Scientist: The target is peptide deformylase from Alphaproteobacteria.

Target sequence: MPDDPILPIDDPLLSQPSRPVEAIDADIKQLASMMFTVMDREQGAGLAAVQIGVPLRLVVIDMPDSSEKWHRFAMVNPEIVERSKELVVGQEGCLSMPGYGIPVPRHKEVAVSYMDLEGERHLLHATGPLAICVQHEVDHVDGVLFFDRVSSLRRQRARDYFRKVRRRHEVRIS

Starting minibinder: MFKEWEKVLSKRAKELVKEYQKILEKYPELSHDERFEVLAKLAKEFGFTSKRKIKFYFQYAMGII

Structure prediction before any mutation:
Amino acid sequence: MPDDPILPIDDPLLSQPSRPVEAIDADIKQLASMMFTVMDREQGAGLAAVQIGVPLRLVVIDMPDSSEKWHRFAMVNPEIVERSKELVVGQEGCLSMPGYGIPVPRHKEVAVSYMDLEGERHLLHATGPLAICVQHEVDHVDGVLFFDRVSSLRRQRARDYFRKVRRRHEVRIS
Amino acid sequence: MFKEWEKVLSKRAKELVKEYQKILEKYPELSHDERFEVLAKLAKEFGFTSKRKIKFYFQYAMGII
């Protein structure tokens, strides 16, 4: 595994939809295991496979819901099937752009359909921090970045910030 | 910060994050790893021992998902 396997936010791969997983086999299970390791090492709440250069619809998450129940799991081919009308706005950042966060509107609650690593289908009603994380990670596999959900001015500022930080080895917080 | 995340934070955890953010304002050039190390050290001083919760407090403070 490379020393820094996470792609930078401006990598074109992160703006493209990821391919569905066709079969949940040993390679997919090993990929998920590596994704958990990378996520944990980088202190992340979630990670999409595309962020480590593998454009497959696979995400891993470790977050509590609104009731403080912890959820640590992988989602294969996730799809959000219900979205609350109520939105919440919060500071959001990404492991592909560390140190930069902006206010992003998200649905307060979502229902996500997915396959687990054993091939079983689930319908999860996500609330609290979990709901935000699910939306963020499912966006990644749809080729959507968190700043794509804000104004074009804020989006350009995010790109400018990242360009500057890359030149200085990513030490800047804005 | 996410208000939904605040609902799962104890009063002491909110105090930790507030103090941490003051430190971040003074040292805006810290790396990602350095930012986490500062929080982890401060959390230990506050008496927190759960790695999972300390990581969550970091994610909350930084907005990282």

All structures and binding outcomes here are computed predictions, not measurements.

The first trial is R35->S/F36->T. Binder R35 grazes target P98 and G99, and F36 rests on target Q43. Is this an upgrade?

Colleague: No, it is a large predicted downgrade, with no reliable bound structure. Losing the aromatic ring against Q43 may matter, though the changes can't be separated. The starting design remains the baseline.

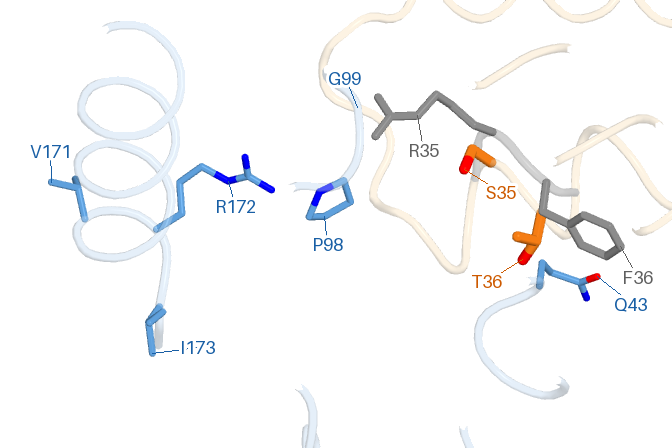
R35->S/F36->T near target Q43, P98 and G99, with old side chains gray, new ones orange and target residues blue. Only one of the repeated predictions is pictured each time, with dashes for its possible hydrogen bonds; the text follows the consensus of the predictions, so the two can differ.

Scientist: Next is V8->L/F56->Y. In the binder's first helix, V8 touches target S66 and E68; in its fourth, F56 meets target M63, P64, W70 and P129. Verdict?

Colleague: Beneficial in the prediction, so both enter the baseline. L8 touches target P64 and E68, and Y56 keeps the old ring's partners except M63. Binder F2 loses target I132, and E4 loses target V88 and K108. Leucine's longer reach may help, but so may tyrosine.

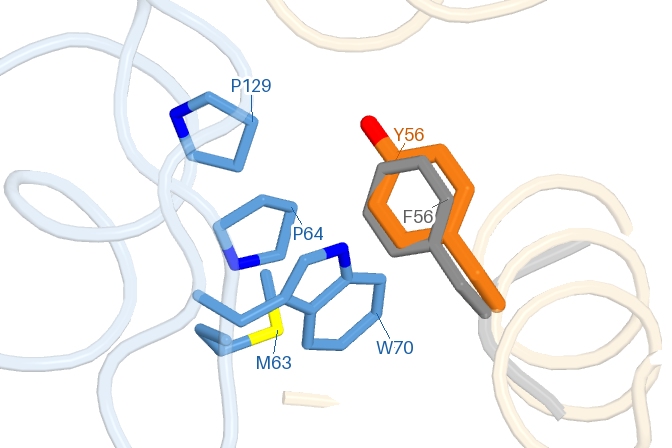
F56->Y among target M63, P64, W70 and P129.

Scientist: How would you classify F2->L/E4->R? Binder F2 lies against target strand residues G90 and Q91, and E4 against target G128.

Colleague: Strongly detrimental to predicted affinity. The binder has no convincing placement. Reversing the charge near target K108 could be responsible, as could losing the ring.

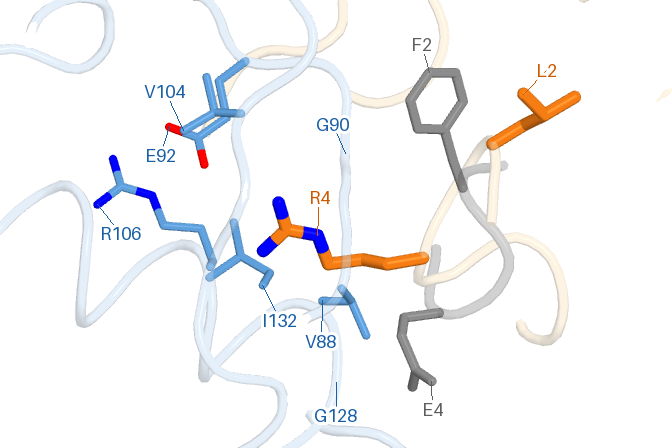
F2->L/E4->R overlaid on the baseline pose, near target V88, G90 and G128.

Scientist: Binder F58 touches target Q43, and the terminal I65 sits against target E92, C133 and H136. Is F58->N/I65->S worse than the baseline?

Colleague: Yes, it is predicted to be far worse, and its contacts are uncertain. Both changes swap hydrophobic bulk for smaller polar groups, probably sacrificing packing.

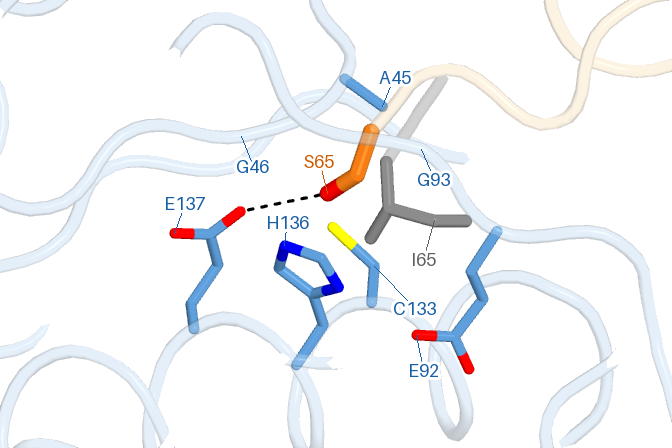
I65->S beside target E92, C133 and H136.

Scientist: Is E4->D/H32->W an upgrade? Binder E4 touches target G128, while H32, in the third helix, meets target P98 and hydrogen-bonds to the backbone of target E42.

Colleague: No, it is a steep computed downgrade, without a dependable complex. Tryptophan may be too bulky to preserve histidine's hydrogen bond, and aspartate has less reach than glutamate.

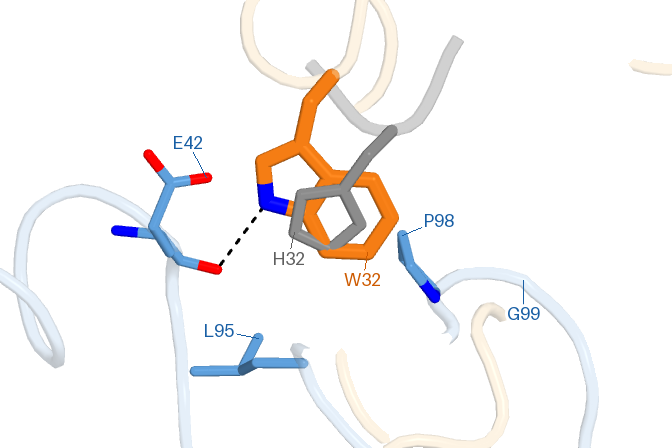
H32->W near target E42 and P98.

Scientist: Binder L8 contacts target P64 and E68. Binder Q59 touches target A45 and hydrogen-bonds to the target backbone at Q43 and G44. Your verdict on L8->R/Q59->L?

Colleague: Very detrimental, as modelled, and no clear binding mode emerges. Leucine's side chain cannot make glutamine's hydrogen bonds, and arginine may fit poorly against the proline.

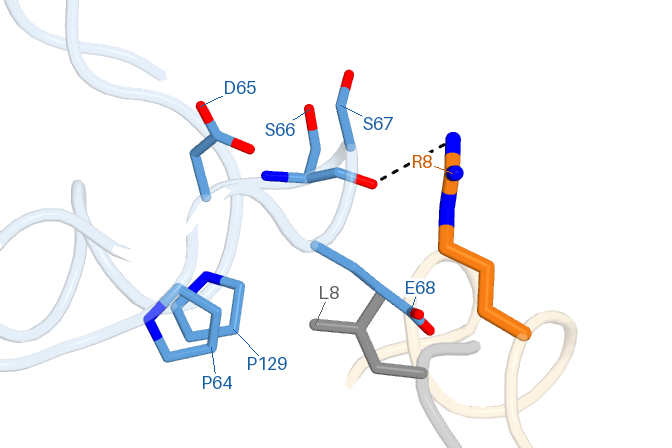
L8->R near target P64, E68 and P129.

Scientist: Classify H32->R/I65->R. Binder H32 engages target E42 and P98, and I65 lies on target E92, C133 and H136.

Colleague: Heavily detrimental to expected binding, with no trustworthy arrangement. Nearby glutamates might seem to invite arginine, but shape may count for more than charge here.

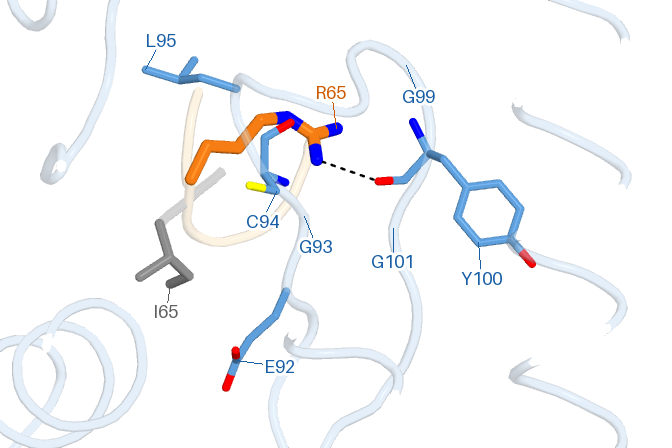
I65->R near target E92, G93 and L95.

Scientist: Binder Y56 leans on target P64, W70 and P129, and I65 on target E92, C133 and H136. Does Y56->E/I65->K bind worse?

Colleague: Yes, far worse by prediction, leaving the interface unresolved. Charged groups are costly to strip of water, which plausibly makes them poor substitutes at these packing sites.

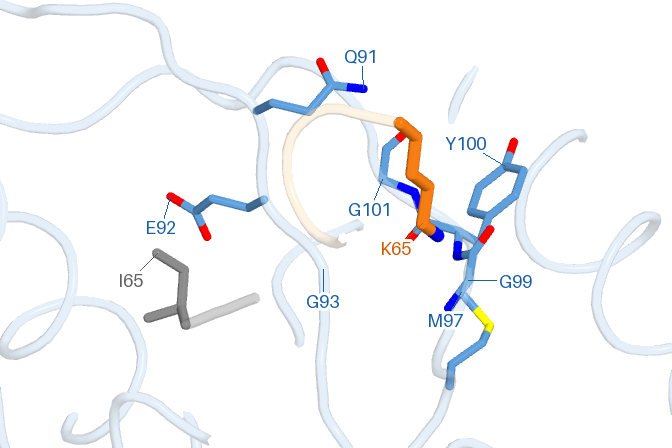
I65->K overlaid on the baseline pose, near target Q91, E92 and G93.

Scientist: Binder R52 forms a salt bridge with target D62 and touches W70 there, while binder K53 only brushes target E68. Is R52->E/K53->R an upgrade?

Colleague: No, predicted binding drops sharply, and the binder can't be placed reliably. The likelier cause is glutamate repelling D62, since position 53 stays positive.

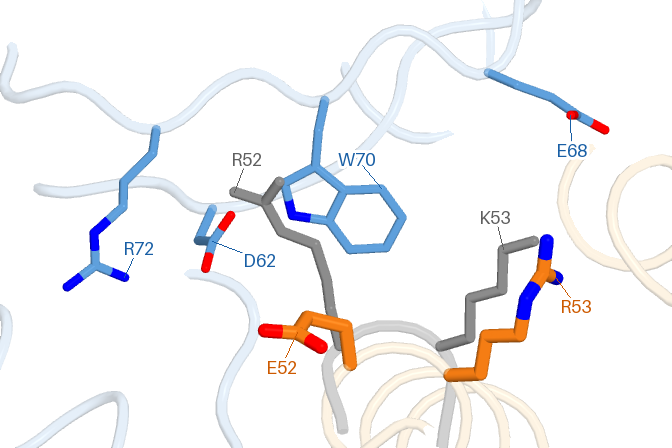
R52->E/K53->R near target D62, E68 and W70.

Scientist: What is the verdict on L8->A/R35->V? Binder L8 rests on target P64 and E68, and R35 skims target P98 and G99.

Colleague: Severely detrimental in the prediction, with no credible docking. Alanine may be too short to reach P64, although R35 could matter more than its faint contacts suggest.

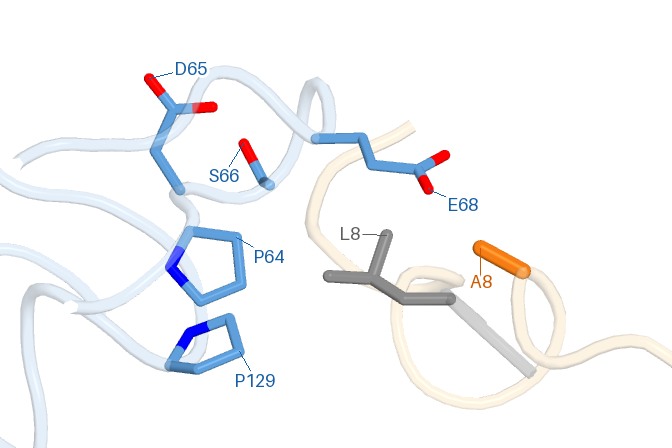
L8->A overlaid on the baseline pose, near target P64 and E68.

Scientist: Classify F2->N/G63->N, in loops near the binder's ends. F2 touches target G90 and Q91, and G63 shares a backbone hydrogen bond with target G93.

Colleague: Enhancing for predicted affinity, so both join the baseline. N2 keeps G90 and hydrogen-bonds to Q91's backbone, while N63 keeps the G93 bond and adds contact with Q91. Binder E4 gains target V88, P129 and I132, though H32 loses target P98. A closer fit around Q91 may explain the gain, but neither change is isolated.

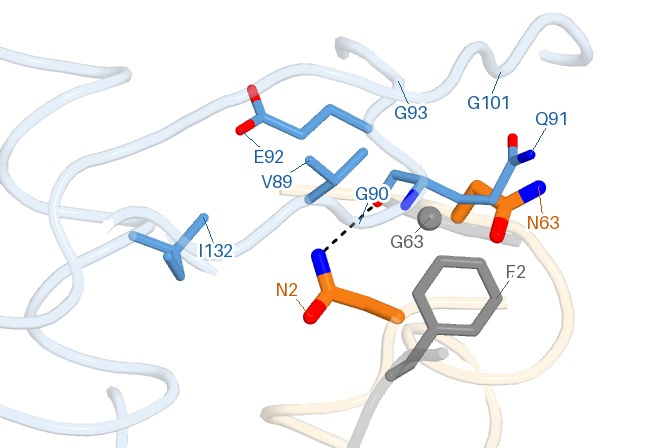
F2->N/G63->N around target G90, Q91 and G93.

Scientist: Binder F36 covers target Q43. Binder I65 touches target E92, C133 and H136, and now shares a backbone hydrogen bond with target G93. Is F36->V/I65->H worse?

Colleague: Yes, it is computed to be much worse, with no settled position on the target. Valine offers less surface than phenylalanine, and histidine may be too polar to replace isoleucine.

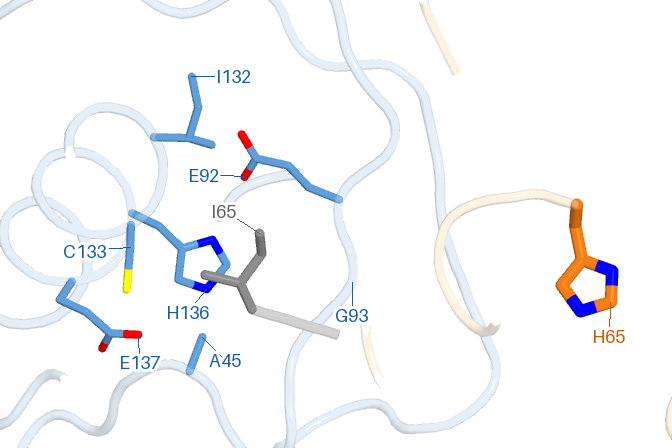
I65->H overlaid on the baseline pose, near target E92, C133 and H136.

Scientist: Is L8->V/Q59->N an upgrade? Binder L8 now touches target P64, E68 and P129, and Q59 still meets target A45 and bonds to the backbone of Q43 and G44.

Colleague: No, it is a major predicted downgrade. V8 loses P64, and N59 retains only the Q43 bond, although binder K55 picks up a hydrogen bond to G44's backbone. Each new side chain is a carbon shorter, suggesting that reach matters.

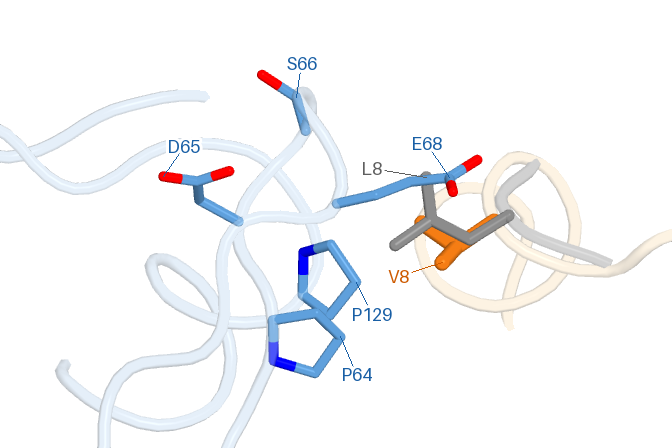
L8->V near target P64, E68 and P129.

Scientist: Binder W5 nestles against target M63, P129 and I132, and binder N63 engages target Q91 and G93. Verdict on W5->A/N63->S?

Colleague: Markedly detrimental to modelled binding. A5 merely grazes P129, whereas S63 keeps asparagine's contacts. Binder N2 loses its Q91 bond, and E4 loses P129 and I132. That points to the missing tryptophan, without proving it.

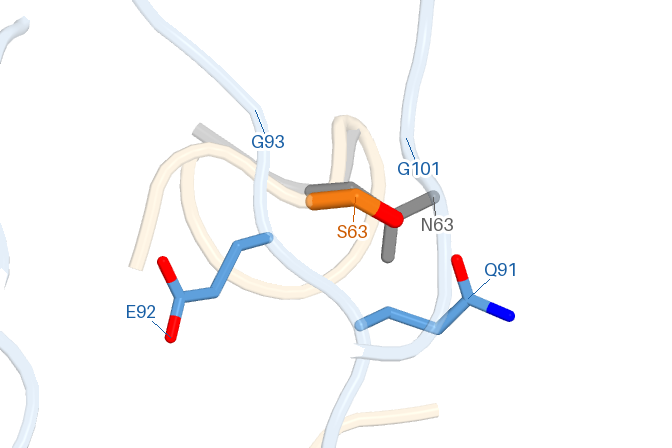
N63->S beside target Q91 and G93.

Scientist: How do you classify R52->A/Q59->Y? Binder R52 pairs with target D62 and touches W70, and binder Q59 engages target Q43, G44 and A45.

Colleague: Strongly detrimental to predicted affinity, with no reliable complex. Alanine cannot form the salt bridge, and tyrosine may crowd the backbone that glutamine bonds to.

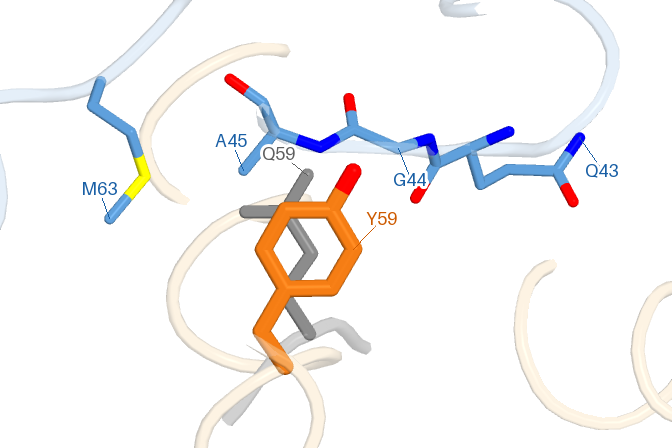
Q59->Y near target Q43, G44 and A45.

Scientist: Binder M1 hardly reaches target Q91. Binder K55 forms a salt bridge with target D40, touches target Q43 and sits near the target's positive R72. Is M1->G/K55->R worse?

Colleague: No, it is predicted to bind better and becomes the baseline. G1 stays peripheral. R55 keeps lysine's neighbours, including R72, and adds a salt bridge to target D62. Arginine's broad charged group spanning the aspartates is the likely reason, though glycine may contribute.

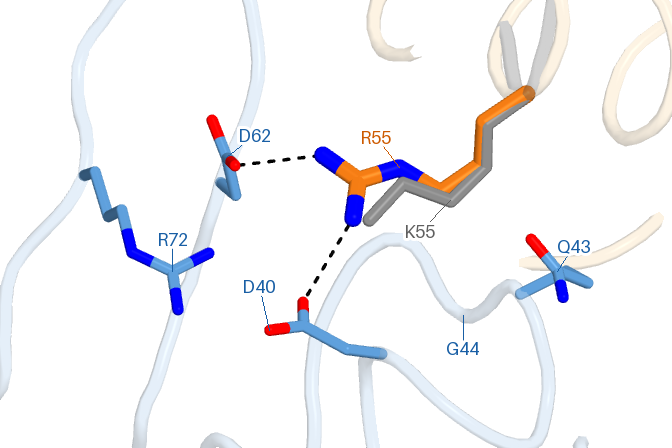
K55->R among target D40, Q43, D62 and R72.

Scientist: Which design is best overall?

Colleague: The one carrying M1->G/F2->N/V8->L/K55->R/F56->Y/G63->N. It is predicted to bind far better than the start, with a confidently modelled interface.

Final sequence: GNKEWEKLLSKRAKELVKEYQKILEKYPELSHDERFEVLAKLAKEFGFTSKRKIRYYFQYAMNII

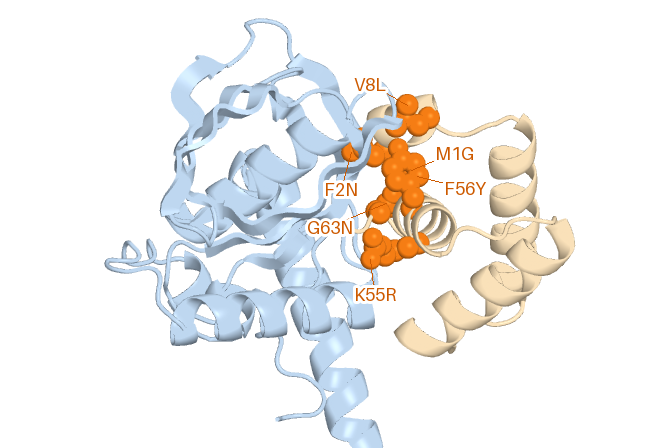
The whole final complex, with the target pale blue, the binder pale orange and side chains that differ from the start as orange spheres.

Scientist: What does this target want from a binder?

Colleague: The changes come in pairs, so individual preferences are inferences. On the binder's fourth helix, the predictions favor arginines at 52 and 55 facing the target's acidic D40 and D62 patch, and glutamine at 59 reaching the target backbone at Q43 and G44. Around target M63, P64, W70 and P129, they favor large hydrophobic surfaces: tryptophan at binder position 5, leucine at 8 and an aromatic ring at 56.

They also favor asparagines at binder positions 2 and 63 beside target Q91, histidine at 32 by target E42, phenylalanines at 36 and 58 against target Q43, and isoleucine at 65 against target C133 and H136. They argue against shrinking the packing residues, replacing Q59, reversing the charge at 4 or 52, and making position 65 polar or charged.